# Shaping a minibinder against a tRNA ligase phosphodiesterase domain

The starting design is a 74-residue minibinder that rests its first helix, several strands and an early loop against its target, a tRNA ligase phosphodiesterase domain protein. All structures and binding outcomes here are computed predictions, not measurements.

Target sequence: MNYQYFGLFLDEPTRNKLMQVIIGNPIICNLVFQRGSTIYLDHCTLLHKNQHEEKMANDLQYRIDGNFRLIVNKIGISEKAIAFGVELGDQYLPCANAKPHITICTINKGKPVDSNGIATWIPIPEFSIYCHLKVV

Starting binder: MEEEFIELEAEDLSREEKIEILALAIKAEFSGGAPLSRTFIDEDGNVVAEYRVEYKGREYRVFVSSSGRIVIRR

Structure prediction before any mutation:
């Protein structure tokens, strides 16, 4: 089956919860809403086709439309991207990324893939969100 | 992107070090125990918050403008 990626997708109430965390920190709010920022807040990628993980893709396709927990516990920042860092709360759900994340925004002409290059992570009070597995 | 991401008056810090200093100010805001800070209005009318953070044994002042501009000074 052709796909671009498997991801855990946020519904609107969950997106609003994450936005409240952003707005509650004046520095983060300022960075996210600056001119030229592109806001995403839509999903956490589990597997992209370019990662070439055939066995993982076969596993994930049987989990489409499942509801899965992400533990949000940090915010990362670089010159190109700002993202929430997450841990998977379901022990048997695979992820091809060593640092699973939800892109908040890109800045300075960044792209969502730049979130994979974030090296500076700030711990935040953790909380869980529940997301739906979809294939794109 | 009319403004540089982080401006520094002293040029002895790398881009990565500037981000680490900014991260300390962000962490303080999440903890509710922010360093002593001030708010003022600059000559262009922007609201600016000043944070004081320690990095590698030195104190830095981080200015966060309502315009989106961030300036780090010693």
């Amino acid at each position: 089956m052709n796909y671009q990626y498997f991801g855990l997708f946020l519904d609107e109430p969950t997106r609003n919860k994450l936005m409240q965390v952003i707005i509650g920190n004046p520095i983060i709010c300022n960075l996210v809403f600056q001119r030229g920022s592109t806001i995403y807040l839509d999903h956490c990628t589990l597997l992209h086709k370019n990662q070439h993980e055939e066995k993982m893709a076969n596993d994930l396709q049987y989990r489409i439309d499942g509801n899965f927990r992400l533990i949000v516990n940090k915010i990362g920042i670089s010159e190109k991207a700002i993202a929430f860092g997450v841990e998977l709360g379901d022990q048997y759900l695979p992820c091809a990324n060593a640092k699973p994340h939800i892109t908040i925004c890109t800045i300075n002409k960044g792209k969502p893939v730049d979130s994979n290059g974030i090296a500076t992570w700030i711990p935040i009070p953790e909380f869980s969100i529940y997301c739906h597995l979809k294939v794109v | 992107m009319e403004e540089e991401f982080i401006e520094l008056e002293a040029e002895d810090l790398s881009r990565e070090e500037k981000i680490e200093i900014l991260a300390l100010a962000i962490k303080a805001e999440f903890s509710g125990g922010a360093p002593l800070s001030r708010t003022f209005i600059d000559e262009d009318g922007n609201v600016v918050a000043e944070y004081r953070v320690e990095y590698k044994g030195r104190e830095y002042r981080v200015f966060v403008s309502s315009s989106g501009r961030i300036v780090i000074r010693r």

Along the binder's helix, Arg15 forms a salt bridge with target Glu79, Ile19 lies against target Ile77 and Thr120, and Ile26 and Phe30 cover a patch rich in isoleucines. The strands meet target Ile27, Asn30 and Leu31. Each round mutates the best design so far, and residues belong to the binder unless assigned to the target.

## The binder's helix and its surroundings

Is there a binding penalty for changing glutamate 29 to threonine and glycine 68 to valine? Yes, a large one is predicted. Glu29 lay against target Asn25, Pro26 and Ile27, while Gly68, in the fourth strand, grazed target Asn30. The variant cannot be placed reliably, so contacts offer no explanation, though threonine generally suits helices poorly and valine needs more room than glycine.

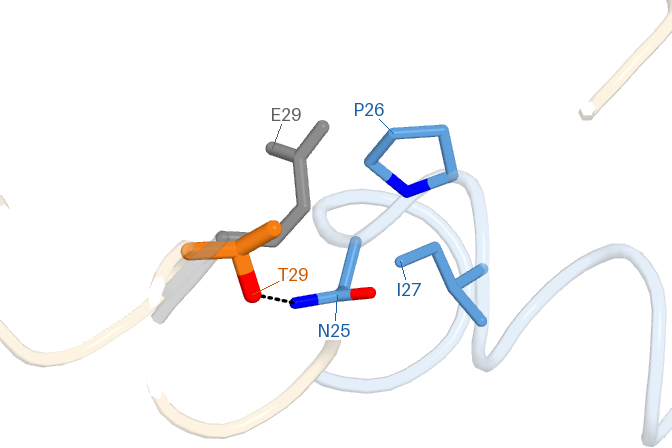
Glutamate 29 to threonine beside target Asn25, Pro26 and Ile27, with the old side chain gray, the new one orange and target residues blue. Throughout, dashed lines are the polar contacts of just the one model drawn; the text counts only contacts that most of the models share.

Changing phenylalanine 5 to tyrosine, arginine 15 to lysine, phenylalanine 30 to valine and serine 66 to glutamate would impair recognition: true? True, predicted recognition suffers. Phe30 reached target Val21, Asn25, Ile28, Ile75 and Ile124, but the smaller valine keeps only the last. Lys15 lacks the salt bridge, Tyr5 moves toward target Gln34 and Asn108, and Glu66 finds no lasting partner. Lost hydrophobic coverage is one plausible cause.

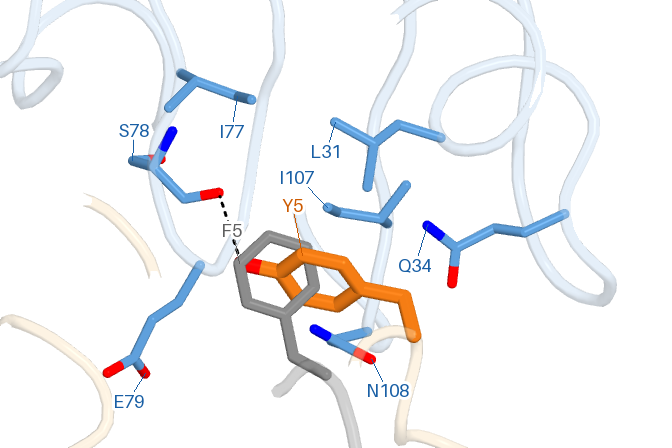
Phenylalanine 5 to tyrosine, with target Leu31, Gln34, Ile77 and Asn108.

If we change arginine 15 to glutamine, alanine 23 to valine, lysine 27 to tyrosine and phenylalanine 30 to glutamate, do we lose affinity? Yes, predicted affinity falls steeply. Ala23 and Lys27 both rested on target Ile122. No dependable pose emerges, but removing the charge opposite target Glu79 and adding one at the hydrophobic patch could both hurt.

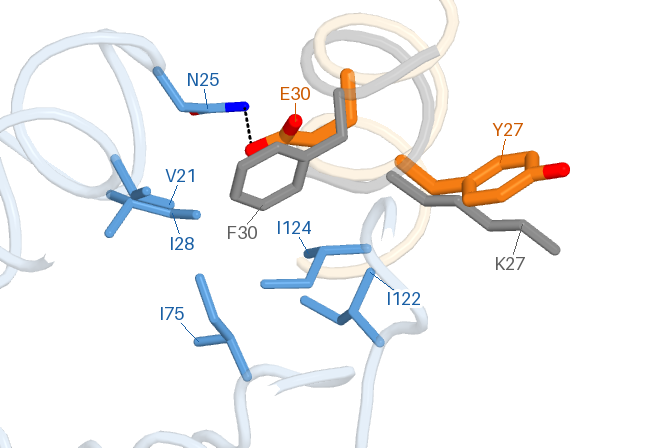
Phenylalanine 30 to glutamate and lysine 27 to tyrosine, near target Ile28, Ile122 and Ile124.

What is the predicted effect on binding of isoleucine 19 to asparagine, leucine 22 to valine, isoleucine 26 to tyrosine and serine 66 to leucine? Negative, and strongly so. Leu22 and Ser66 only brushed the target, whereas Ile19 and Ile26 sat against its isoleucines. With the new placement uncertain, we can only suspect that Asn19 is too polar or Tyr26 too bulky.

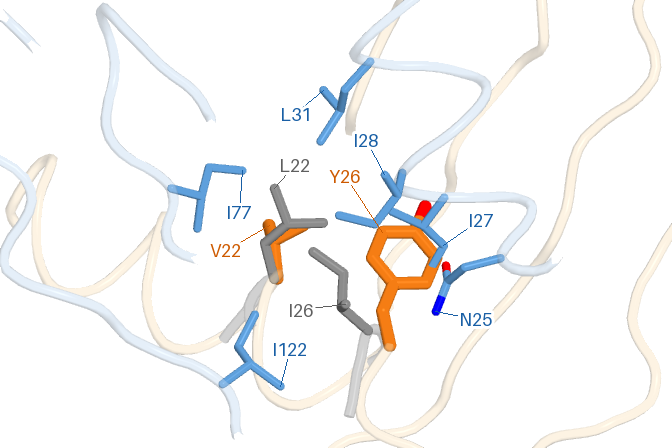
Isoleucine 26 to tyrosine and leucine 22 to valine, overlaid on the earlier pose near target Ile27, Ile28 and Leu31.

Does binding pay a price for glutamate 2 to tryptophan, isoleucine 19 to glutamine, alanine 25 to tryptophan and glutamate 29 to isoleucine? Yes, a heavy one in the prediction. Glu2 had no stable contact, and Ala25 just reached target Ile27. There is no trustworthy new pose to inspect, although position 19 again trades a hydrophobic side chain for a polar one.

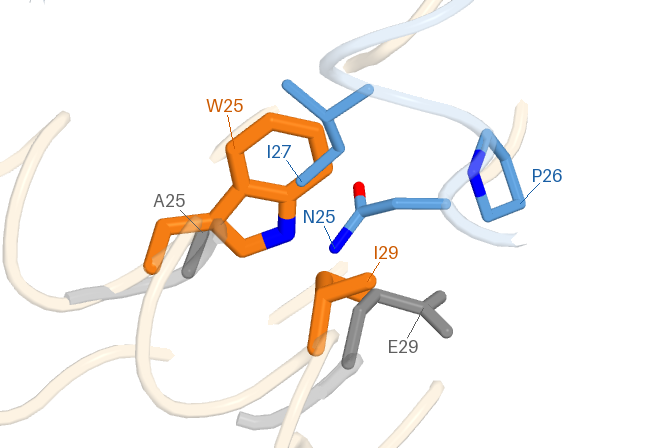
Glutamate 29 to isoleucine and alanine 25 to tryptophan, overlaid on the earlier pose beside target Asn25, Pro26 and Ile27.

Is it true that glutamate 29 to glutamine with phenylalanine 30 to histidine would impair recognition? It is, and the modelled loss is large. Gln29 hydrogen-bonds to target Asn25, but His30 reaches only target Ile124 and Pro125, suggesting that a smaller, more polar ring serves this patch poorly. The Arg15 salt bridge and a backbone hydrogen bond from Ile26 to target Asn25 also disappear.

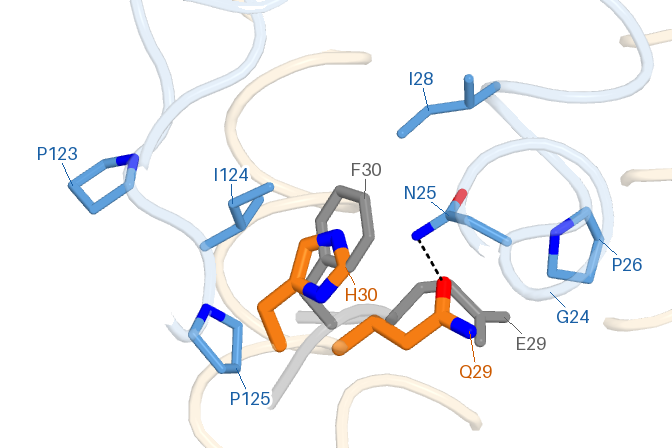
Phenylalanine 30 to histidine and glutamate 29 to glutamine, with target Asn25, Ile124 and Pro125.

Do we lose affinity with phenylalanine 30 to glutamate and valine 62 to isoleucine? Yes, computed affinity drops sharply. Position 62, in the third strand, has no firm contact before or after. Glu30 hydrogen-bonds to target Asn25 and still touches target Ile124, but leaves target Val21, Ile28 and Ile75. The polar bond probably cannot repay that lost packing.

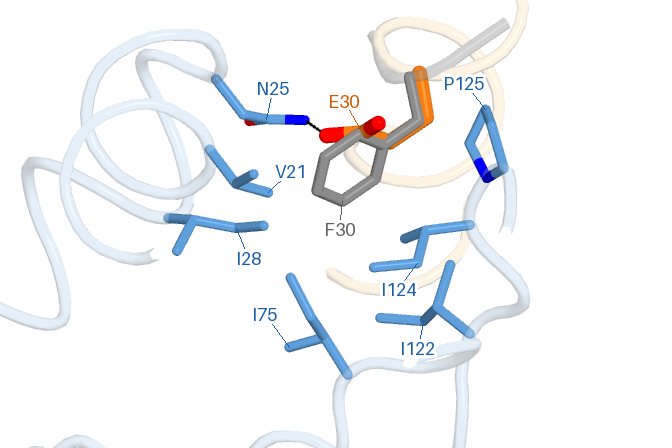
Phenylalanine 30 to glutamate, among target Val21, Asn25, Ile75 and Ile124.

What verdict describes the expected effect of glutamate 20 to asparagine, leucine 22 to phenylalanine, lysine 27 to leucine and phenylalanine 30 to isoleucine? Neutral. Position 20 still skims target Thr120, and Leu27 keeps target Ile122. Ile30 makes only glancing contacts, but Phe22 settles on target Leu31 and Arg69 gains a backbone hydrogen bond to target Asn30, perhaps compensating. The start remains the best design so far.

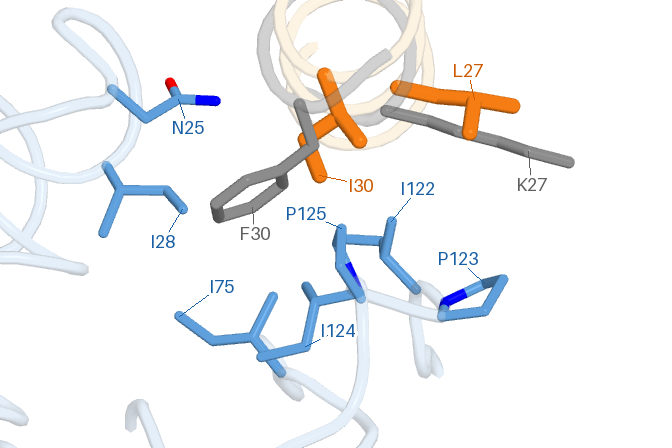
Phenylalanine 30 to isoleucine and lysine 27 to leucine, near target Ile122, Pro123 and Ile124.

## The early loop and the third strand

Is there any binding penalty from glutamate 2 to asparagine, phenylalanine 5 to tyrosine, glutamate 29 to aspartate and serine 65 to tyrosine? None; the prediction is a bonus. The pose shifts, with Asn2 hydrogen-bonding to target Gln34, Arg35 and Asn108, and Tyr5 to target Arg35. The shorter Asp29 hydrogen-bonds to target Asn25, Tyr65 preserves a backbone bond to target Asn30, and Ala49 and Val64 meet target Pro26. No mutation can be credited alone, and all four carry forward.

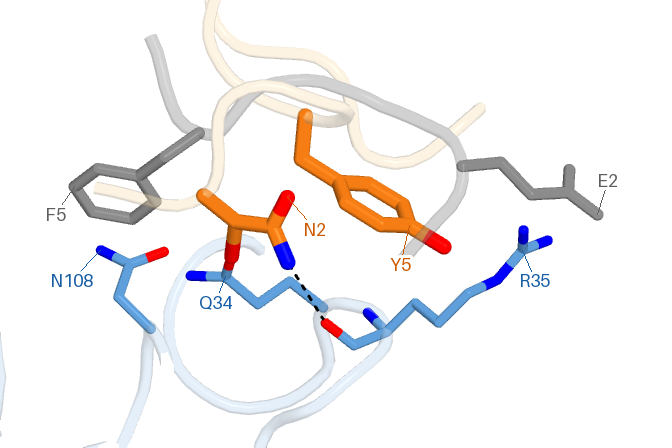
Phenylalanine 5 to tyrosine and glutamate 2 to asparagine near target Gln34, Arg35 and Asn108, with the old binder overlaid on the new pose.

Leucine 36 to lysine with valine 64 to alanine would impair recognition: true? Not true; predicted recognition improves. Loop position 36 makes no lasting contact either way. Val64 touched target Pro26, while Ala64 also reaches target Ile27, perhaps because a smaller side chain lets the strand approach. Leu22 gains target Leu31, and Arg69 forms a backbone bond to target Asn30. Both mutations join the best design so far.

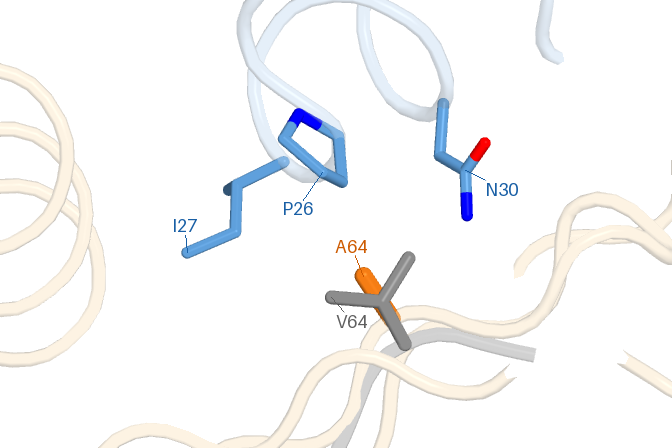
Valine 64 to alanine, beside target Pro26, Ile27 and Asn30.

## Where helix and strands flank the target

If we change isoleucine 26 to tryptophan and glycine 68 to tyrosine, does affinity fall? Yes, it is predicted to fall a long way. Trp26 adds target Leu31, Ile75 and Ile77 to its position's contacts, and Tyr68 lies on target Cys29, Asn30 and Phe33. Yet Ile19 loses target Thr120 and Phe30 loses target Val21, so the added bulk may unseat existing packing.

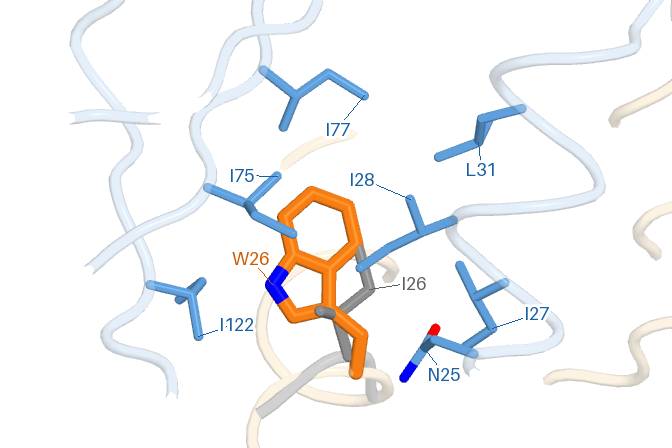
Isoleucine 26 to tryptophan, among target Ile27, Ile28, Ile75 and Ile77.

What is the modelled effect of methionine 1 to glycine, arginine 15 to threonine, phenylalanine 30 to tyrosine and alanine 64 to glutamate? Negative, by a wide margin. Position 1 stays unengaged, and Thr15 still meets target Glu79. Tyr30 swaps packing on target Val21 for a hydrogen bond to its backbone. Glu64 bonds to target Asn30 but gives up target Ile27, and Ala49's packing and Arg69's backbone bond vanish, suggesting disturbed strands.

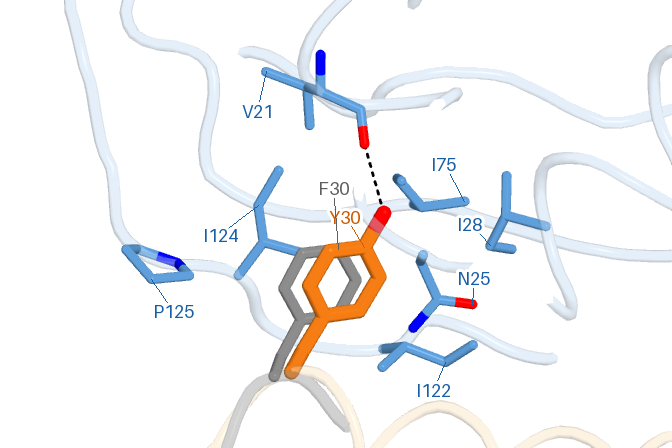
Phenylalanine 30 to tyrosine, with target Val21, Ile28, Ile75 and Ile124.

Do isoleucine 19 to leucine and alanine 64 to histidine carry a binding penalty? Yes, a severe one is expected. Leucine branches differently, keeping target Ile77 and Ser78 but missing target Glu79 and Thr120. His64 retains its position's packing and bonds to target Asn30, while Asp29 lets go of target Asn25. Either change of shape could be responsible.

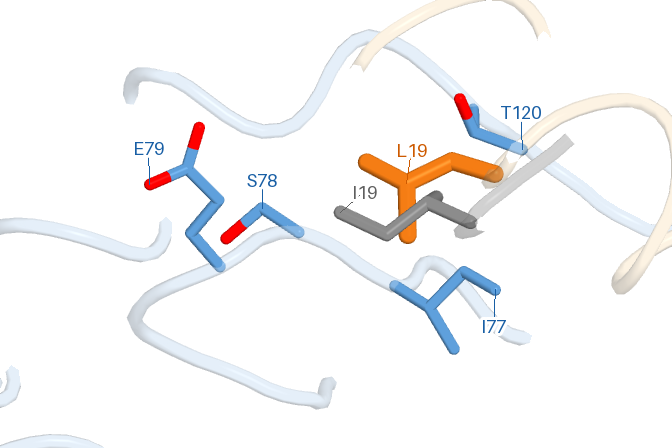
Isoleucine 19 to leucine, against target Ile77, Ser78, Glu79 and Thr120.

Is it true that methionine 1 to valine and arginine 15 to lysine would impair recognition? No, predicted recognition holds steady. Position 1 still has no regular partner. In the best design so far, Arg15 simply leans on target Glu79, and lysine, also long and positive, does likewise. Neither mutation is kept.

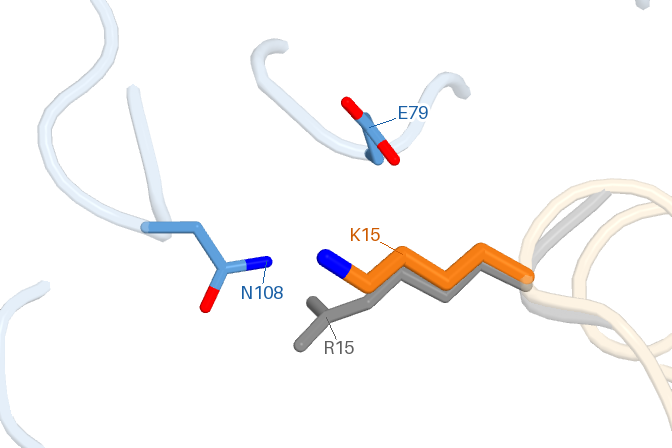
Arginine 15 to lysine, near target Glu79 and Asn108.

Would glutamate 3 to serine, glutamate 4 to aspartate, tyrosine 5 to phenylalanine and alanine 64 to valine cost affinity? Yes, computed affinity declines. These loop positions touch the target lightly at most, and even Tyr5 has no persistent contact by now. Val64 keeps target Pro26 and Ile27, but Ala49 loses that proline, consistent with a preference for alanine at 64.

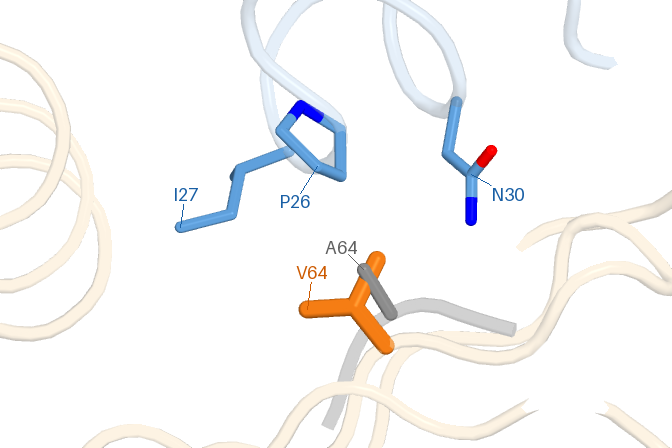
Alanine 64 to valine, beside target Pro26, Ile27 and Asn30.

What word sums up the predicted effect of glutamate 20 to arginine, leucine 22 to valine, isoleucine 26 to leucine and aspartate 29 to glutamate? Negative, markedly so. Arg20 merely grazes target Thr120, Val22 loosens from target Leu31, and Leu26 exchanges target Ile122 for target Ile77. Glu29 loses the hydrogen bond to target Asn25. Length and branching appear to matter even among chemically similar residues.

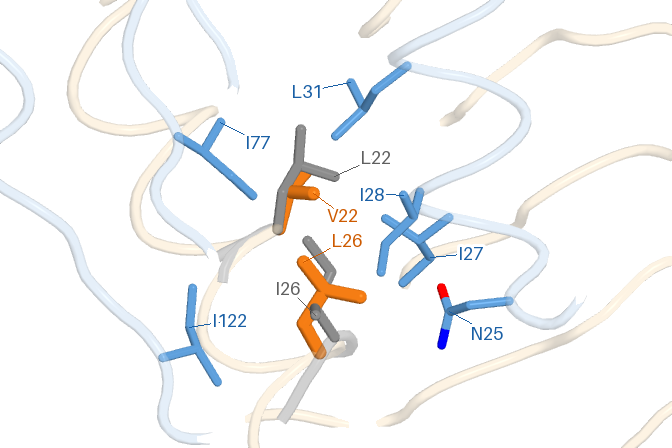
Isoleucine 26 to leucine and leucine 22 to valine, with target Leu31, Ile77 and Ile122.

Any binding penalty from tyrosine 65 to threonine and isoleucine 70 to glycine? Yes, the computed penalty is large. Thr65 maintains the backbone bond to target Asn30. Gly70, however, has no side chain to lay on target Asn30 and Leu31, and neighboring Arg69 loses its backbone bond. Glycine may both remove packing and loosen the fourth strand.

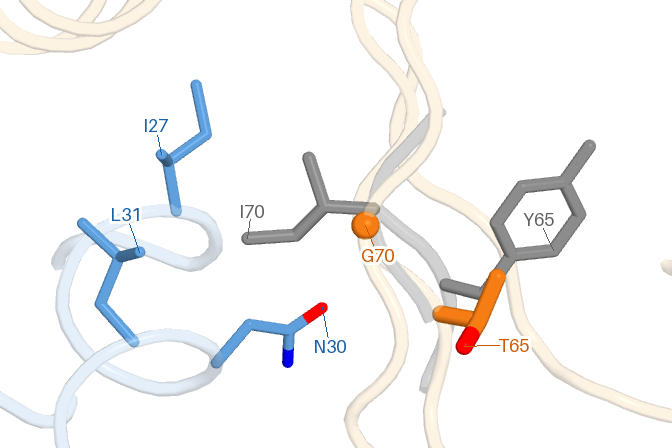
Isoleucine 70 to glycine and tyrosine 65 to threonine, near target Ile27, Asn30 and Leu31.

Changing glutamate 20 to methionine, aspartate 29 to asparagine, phenylalanine 30 to asparagine and alanine 64 to threonine would impair recognition: true? True, predicted recognition is far poorer. Met20 and Asn29 only skim the target, and although Thr64 keeps its partners, Ala49 loses target Pro26. Asn30 of the binder bonds to target Asn25 but abandons the hydrophobic patch, a likely contributor.

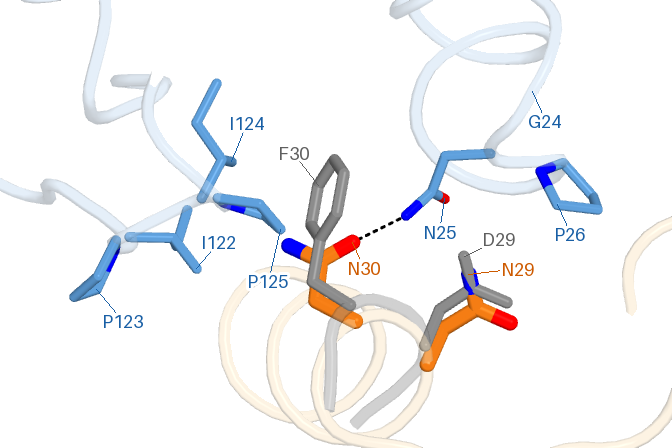
Phenylalanine 30 and aspartate 29 each changed to asparagine, with target Asn25, Pro26 and Ile124.

## The interface as a whole

The best design overall comes from the tenth round, carries Asn2, Tyr5, Asp29, Lys36, Ala64 and Tyr65, and is predicted to bind far better than the start, with a confidently modelled interface.

Final binder: MNEEYIELEAEDLSREEKIEILALAIKADFSGGAPKSRTFIDEDGNVVAEYRVEYKGREYRVFAYSSGRIVIRR

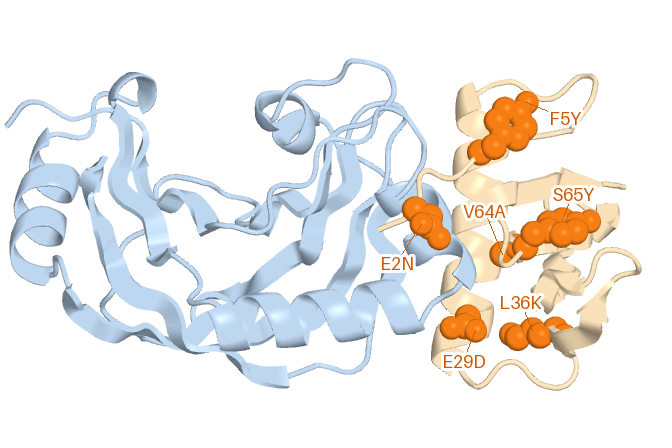
The final complex, with the target pale blue, the binder pale orange and side chains that differ from the start as orange spheres.

Because mutations always came in groups, preferences at single positions are inferences. The predictions favor a closely fitted hydrophobic helix face: Ile19 on target Ile77 and Thr120, Leu22 on target Leu31, Ile26 on target Ile27, Ile28 and Ile122, and Phe30 spanning target Val21, Ile75 and Ile124. At its edges, they favor a short hydrogen-bonding aspartate at 29 for target Asn25, and accept arginine or lysine at 15 beside target Glu79.

On the strands, they favor a small alanine at 64 against target Pro26 and Ile27, a hydrophobic Ile70 on target Leu31, and backbone hydrogen bonds from positions 65 and 69 to target Asn30. They disfavor polar residues at 19 and 30, bulky aromatics at 26, larger side chains at 64 and 68, and glycine at 70, even where the replacement adds a contact of its own.